# Minibinder variants against CcmA

The target is the heme ABC exporter ATP-binding protein CcmA from Parvibaculaceae.

Target sequence: MTALLHVTDLACRRGTRALFAGVSFRLSGGEALVVTGPNGTGKSSLLRILAGLLEEEAGEISQDAEMLYLGHLDALKPQLTVRENLRFWVGMFGGEGDLDAALARFGLGHIPELAAGVLSAGQRRRLTLARFSCFLGADSARPVWLMDEPDSALDDAGRALLDDLLAEHLQRGGIVVAATHRGLGIPAQALRLGVAEPVS

Starting binder: HLTEEEAMEIAQELIPIYAKETKEVADAKGIEVSEKHLKKVLQKRAESEGTGLNAIERVHNQFALLISDILSQ

Predicted starting complex, target first:
Amino acid sequence: MTALLHVTDLACRRGTRALFAGVSFRLSGGEALVVTGPNGTGKSSLLRILAGLLEEEAGEISQDAEMLYLGHLDALKPQLTVRENLRFWVGMFGGEGDLDAALARFGLGHIPELAAGVLSAGQRRRLTLARFSCFLGADSARPVWLMDEPDSALDDAGRALLDDLLAEHLQRGGIVVAATHRGLGIPAQALRLGVAEPVS
Amino acid sequence: HLTEEEAMEIAQELIPIYAKETKEVADAKGIEVSEKHLKKVLQKRAESEGTGLNAIERVHNQFALLISDILSQ
């Protein structure tokens, strides 16, 4: 097992305010981290730093696998259909698989030609989960999943689909880092971010 | 067939193109981002070996992450 995400003494600032410091963790294939804490403590910033989208204030990040990233909102093009959105993102990130099977798995098999702009919040999140199902495990194009509030907008049935998806990814040697207000239904290391520290 | 050096040369040409495309997407969403910052992000990824990808693939993958982030806001 060689897939690895190793973070040492990571620090993050927003303007003059320190969001966190001294964050360290290590994940190998099959492992997950759940990041919790109040809004404003840097959960989304941590994920963006790991994705290389935001520069850390201090610390080191070592990782040897490509990443897939879910931000706070669903990254959907509202004028494109459900299937067109799925095809776009799967193609953009180099994923493979049966797109119609992915839609069916997440309860969208009956509306592949519906414009994404008319979906409910729960349907939008399920479409996002269908995208991730095209990147399962250590051998996929994107073995490391960075997910900001992946359980938002989901009812109990949708939450169960999310938990099954994450468990399958981990069982196949993938890595998950998820920011959430609640735990997820998978075994995970926990990292709690506290109140942002005052600058000087 | 490309060497890493040849891939890096091509990646250097792609970085300004991807940064401009990313900025256009951000502008359409009303999100303020500097093209200079986007080039820095892409350049850092071009230089970050370790995943078995060449520089072109690394830069493309970071471009995909940038677009995903913008559309998630």

All structures and outcomes here are computed, so a prediction, and never an assay, settles each comparison.

1. Q: The binder's loop residues G50 and Q73 only graze the target, G50 at D64 and Q73 at R48 and L73. What happens to binding if we go with G50L+Q73M?
A: It is predicted to get far weaker, so the starting design remains the incumbent. No reliable bound arrangement emerges. The loop may need glycine's flexibility, but the two changes cannot be judged separately.

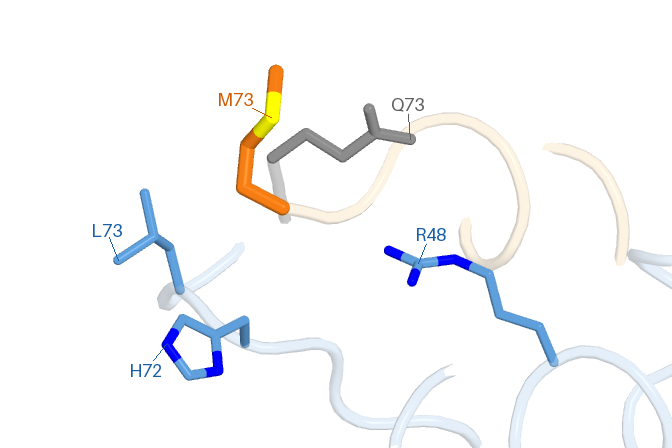
Q73M overlaid on the earlier pose, with the old side chain gray, the new one orange, and target R48, H72 and L73 blue. Each close-up shows one of several predicted models, with close polar atoms joined by dashes; a bond that most other predictions lack is treated as absent in the text.

2. Q: N61, in the binder's third helix, hydrogen-bonds to target E66 and R142 and rests against R142. Is binding enhanced by N61E?
A: No, predicted binding is greatly diminished, and the candidate cannot be placed with confidence. A negative charge beside target E66 probably brings repulsion where the neutral amide suited both partners.

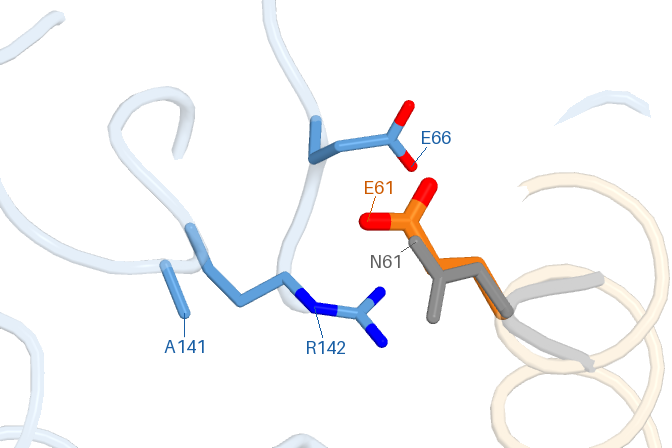
N61E overlaid on the earlier pose, near target E66 and R142.

3. Q: Binder loop residue T51 lies against target D64, A65 and E66 and hydrogen-bonds to E66. Is T51M better, worse or the same as the incumbent for binding?
A: Far worse, by prediction, with no dependable pose. Methionine lacks the hydroxyl, and its long nonpolar chain may suit this acidic stretch poorly.

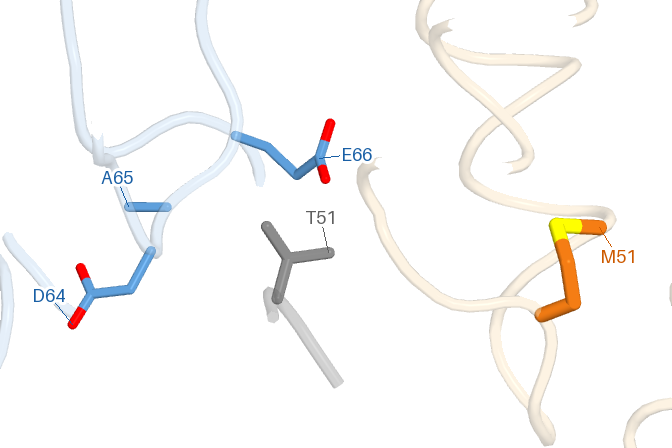
T51M overlaid on the earlier pose, beside target D64, A65 and E66.

4. Q: F63, in the binder's third helix, only brushes target M92. What would you expect F63E to do to the strength of binding, if anything?
A: Probably weaken it greatly, and the computed placement is uncertain. So slight a contact does not explain the loss. Perhaps the ring supports the binder's own fold.

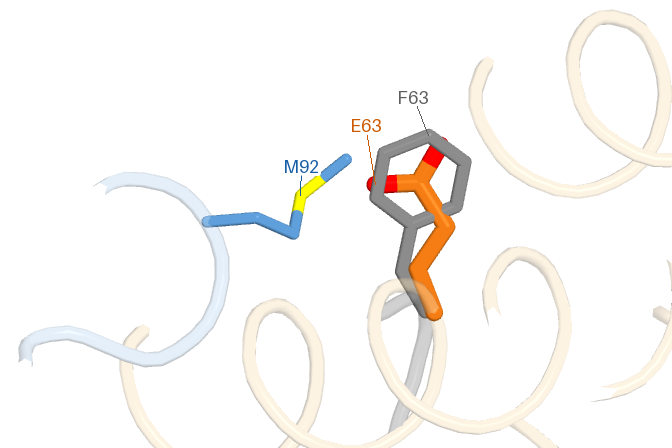
F63E overlaid on the earlier pose, near target M92.

5. Q: Binder K40, in the second helix, has no steady target partner, while S68, in the third, sits against target W89 and F93. Would K40R+S68W outcompete the incumbent?
A: Yes, it is predicted to, and both changes are carried forward. R40 forms a salt bridge with target E55. W68 hydrogen-bonds to the backbone of target Y69 and nestles among Y69, A75, W89, F93, T128 and R131. The indole plausibly fills an aromatic hollow that serine leaves mostly empty, though either change could supply the gain.

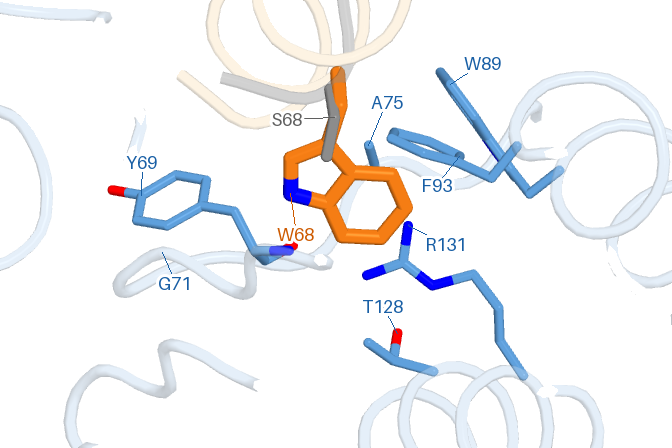
S68W among target residues including Y69, A75, W89 and F93.

6. Q: The binder's L53, in a loop, leans on target E66. What happens to binding if we go with L53H?
A: It is expected to get far weaker, and no trustworthy pose is found. Leucine may cover the nonpolar stem of the glutamate in a way that a flat, more polar ring cannot.

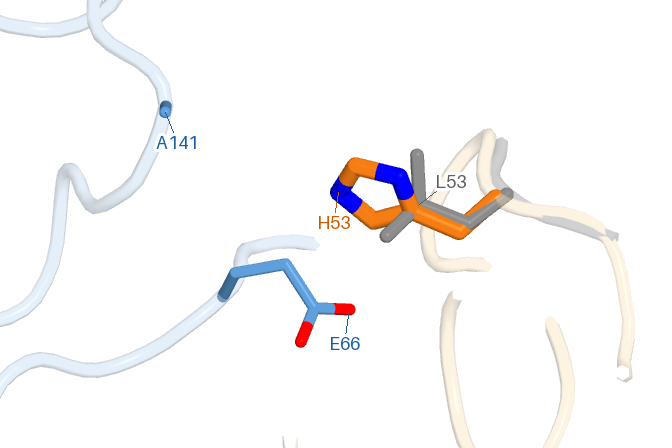
Binder L53H overlaid on the earlier pose, near target E66 and A141.

7. Q: In the binder's third helix, A64 meets target M92 and F93, and S72 meets target A75. Is binding enhanced by A64G+S72E?
A: No, modelled binding is greatly diminished. G64 hardly reaches its two partners, although E72 hydrogen-bonds to the backbone of target G71 and L73 and touches both, along with A75. Glycine's lost packing and weaker helix preference may outweigh those additions, but the glutamate could carry its own cost.

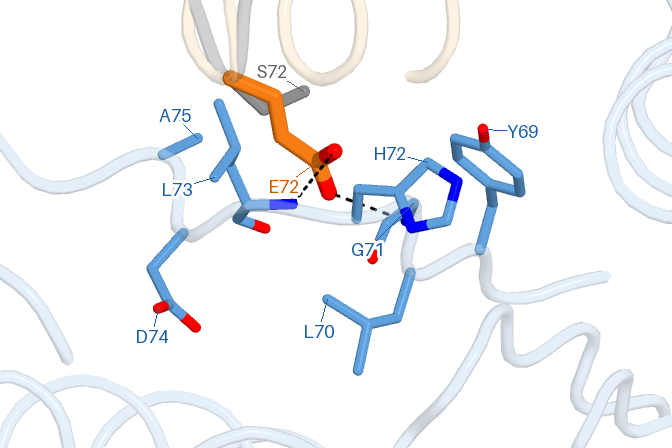
S72E beside target residues including G71, L73 and A75.

8. Q: The incumbent still has S72 against target A75. Is S72V better, worse or the same for binding?
A: Far worse in the prediction, with no settled placement. Valine branches close to the backbone and has no hydroxyl, so it may crowd the target loop or unsettle the end of the binder's helix.

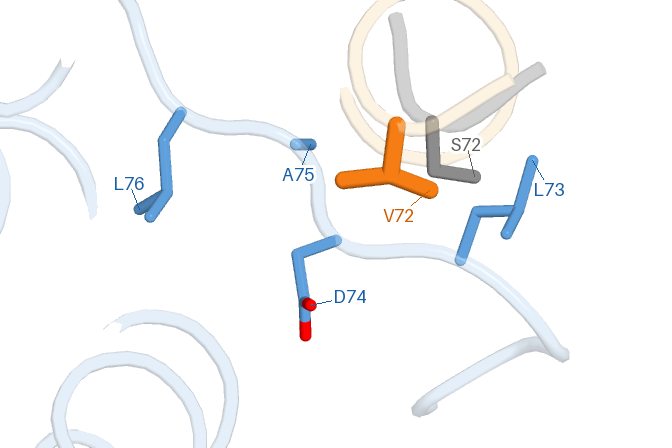
S72V overlaid on the earlier pose, near target L73, D74 and A75.

9. Q: L66, in the binder's third helix, presses against the target's L53. What would you expect L66S to do to the strength of binding?
A: Probably weaken it, as the candidate is computed to rank below the incumbent. S66 only skims target A51 and L53. A short polar side chain likely gives up the hydrophobic contact between the two leucines.

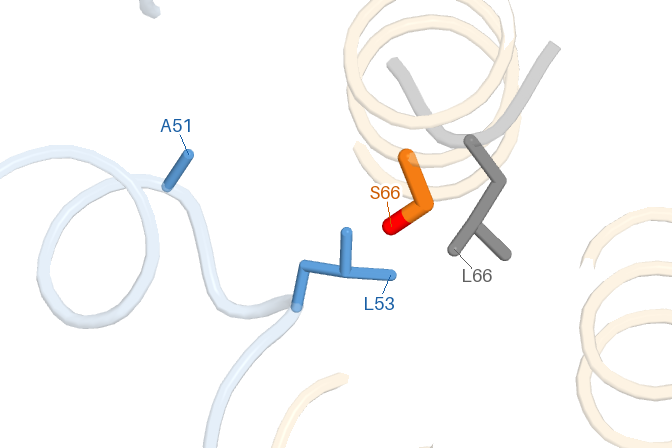
L66S next to target A51 and L53.

10. Q: Binder N61 lies against target E66 and R142 and hydrogen-bonds to both. Would N61K outcompete the incumbent?
A: No, it is predicted to lose by a wide margin, and its pose is unreliable. Lysine might suit E66 but would bring a positive charge near R142. Since glutamate also fares badly, this spot between opposite charges seems to prefer a compact, neutral amide.

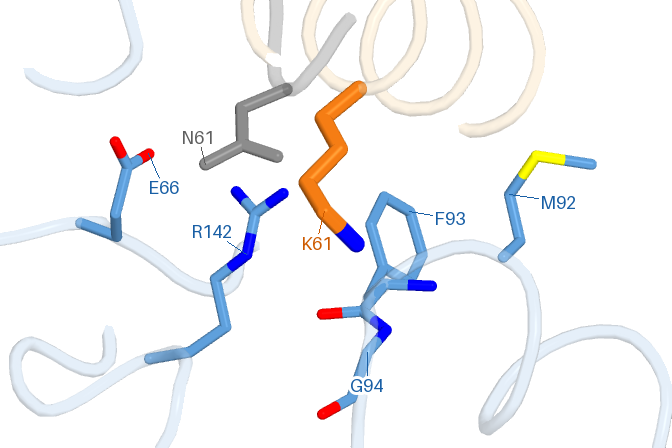
N61K with target residues including E66, F93 and R142.

11. Q: Binder R40, in the second helix, makes a salt bridge with target E55. What happens to binding if we go with R40E?
A: Predicted binding gets weaker. E40 puts a negative charge close to target E55, probably turning attraction into repulsion. Elsewhere, binder N61 gains a backbone hydrogen bond to target R142, while binder T51 loses its contact with target D64.

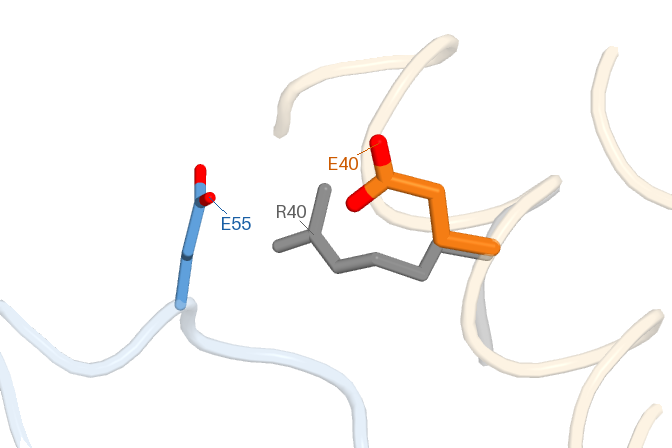
R40E near target E55, with the old binder overlaid on the new pose.

12. Q: L71, in the binder's third helix, rests on target W89. Is binding enhanced by L71F?
A: Yes, predicted binding is enhanced, and L71F joins K40R+S68W in the incumbent. F71 keeps the contact with target W89 and also reaches A75 and K77. The broader ring probably covers more of this surface and suits its aromatic neighbour.

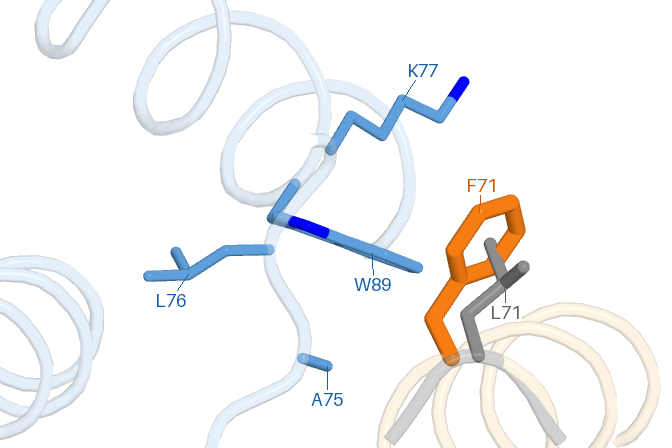
L71F beside target A75, L76, K77 and W89.

13. Q: L65, in the same binder helix, rests on target F93. Is L65F better, worse or the same as the incumbent for binding?
A: Far worse, as computed, and no convincing complex results. Leucine may already fill the available room, leaving a rigid ring nowhere to go without displacing the helix.

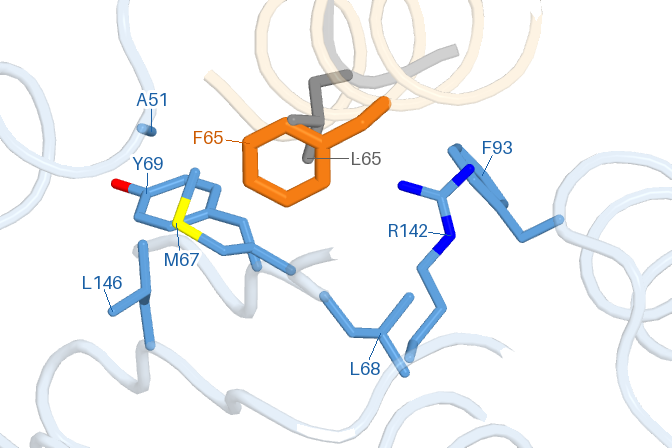
L65F among target residues including A51, M67, L68 and F93.

14. Q: Binder R40 lies against target E55 and forms a salt bridge with it, while binder F71 covers target A75, K77 and W89. What would you expect R40N+F71V to do to the strength of binding?
A: The prediction is that it weakens greatly, with the pose left in doubt. Asparagine lacks arginine's charge and valine lacks the ring's reach, so either loss, or both, could be responsible.

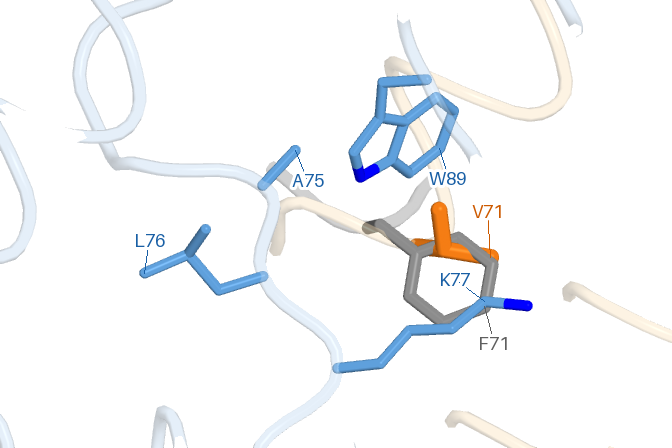
F71V overlaid on the earlier pose, near target A75, K77 and W89.

15. Q: Binder T51 sits against target D64, A65 and E66, with a hydrogen bond to E66. Binder S72 now only grazes target L73, D74 and A75. Would T51L+S72F outcompete the incumbent?
A: No, it is expected to lose heavily, and it has no clear bound position. Both changes swap a small hydroxyl-bearing residue for a larger nonpolar one. That echoes T51M and S72V, so both may contribute.

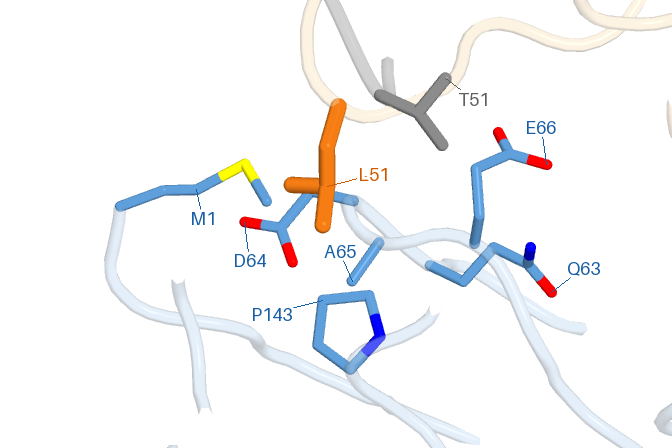
T51L overlaid on the earlier pose, near target residues including D64, A65 and E66.

16. Q: Binder loop residue G50 lightly touches target Q63 and D64, and binder L65 rests on target F93. What happens to binding if we go with G50K+L65F?
A: Modelled binding gets far weaker, and the placement is unreliable. L65F alone produces a large loss, perhaps through crowding, so this candidate says little about lysine at position 50.

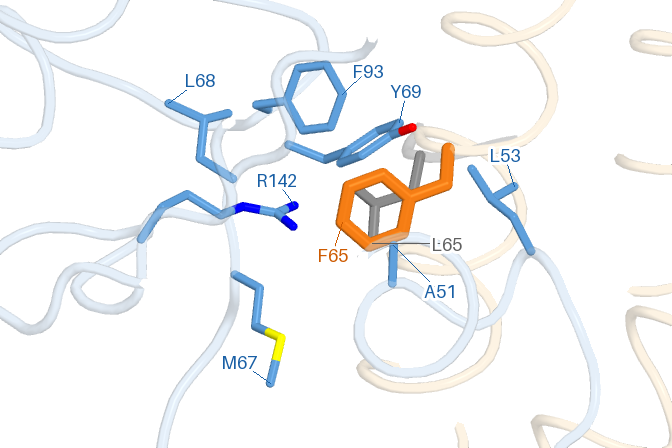
L65F surrounded by target residues including A51, L53, Y69 and F93.

17. Q: D69, in the binder's third helix, forms a salt bridge with target R48 and touches the target's L53. Is binding enhanced by D69T?
A: Yes, it is predicted to be enhanced, and the change is kept. T69 gives up the salt bridge and settles against target L53 and Y69 as the pose shifts. Binder V33 now meets target L53, and binder H37 touches target L54 and hydrogen-bonds to the backbone of target G52. In exchange, binder K44 loses its salt bridge with target E56, and binder R40 and T51 lose their packing against target E55 and D64, respectively. Neutral threonine may suit the leucine and tyrosine better, though the gain could come from the wider rearrangement.

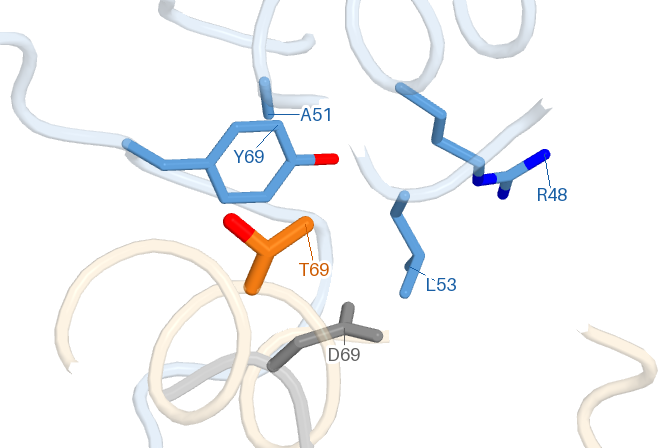
D69T with target R48, A51, L53 and Y69.

The best design overall carries K40R+S68W+D69T+L71F. It is predicted to bind far better than the start, and its interface is modelled with confidence.

Final binder: HLTEEEAMEIAQELIPIYAKETKEVADAKGIEVSEKHLKRVLQKRAESEGTGLNAIERVHNQFALLIWTIFSQ

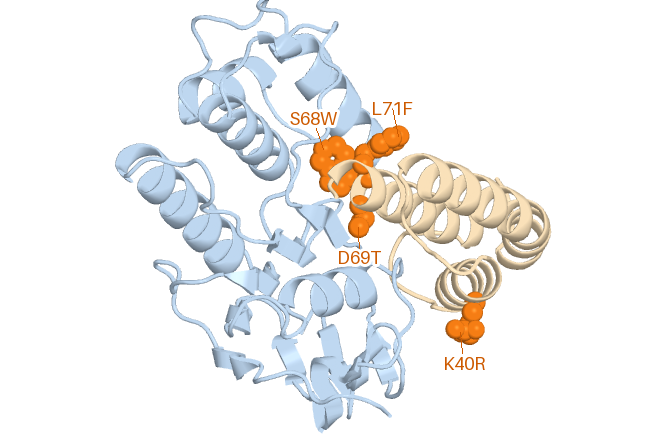
The whole final complex, with the target pale blue, the binder pale orange, and the side chains that differ from the start as orange spheres.

What does this target want from a binder? The predictions favor an interface carried mainly by the binder's third helix, with side chains sized to each site. Tryptophan at 68 lies among target Y69, A75, W89 and F93, although its benefit is seen only together with K40R. Leucines are favored at 65 and 66, where a ring at the first or a serine at the second is costly. Alanine at 64 keeps a contact with target F93, and threonine outranks aspartate at 69. Phenylalanine outranks leucine at 71 when introduced, though it is not among the main contacts in the final, shifted pose.

Around that helix, the predictions favor well-matched polar groups: neutral asparagine at binder position 61 between target E66 and R142, arginine at 40 facing target E55, and a small serine at 72, where the binder's backbone hydrogen-bonds to that of target H72 and L73. Binder R45 adds a salt bridge with target E66.

The predictions argue against either charge at binder position 61, an acid at 40 and valine at 72. They also favor keeping binder T51, L53 and F63, since even a residue with modest target contact can be costly to replace.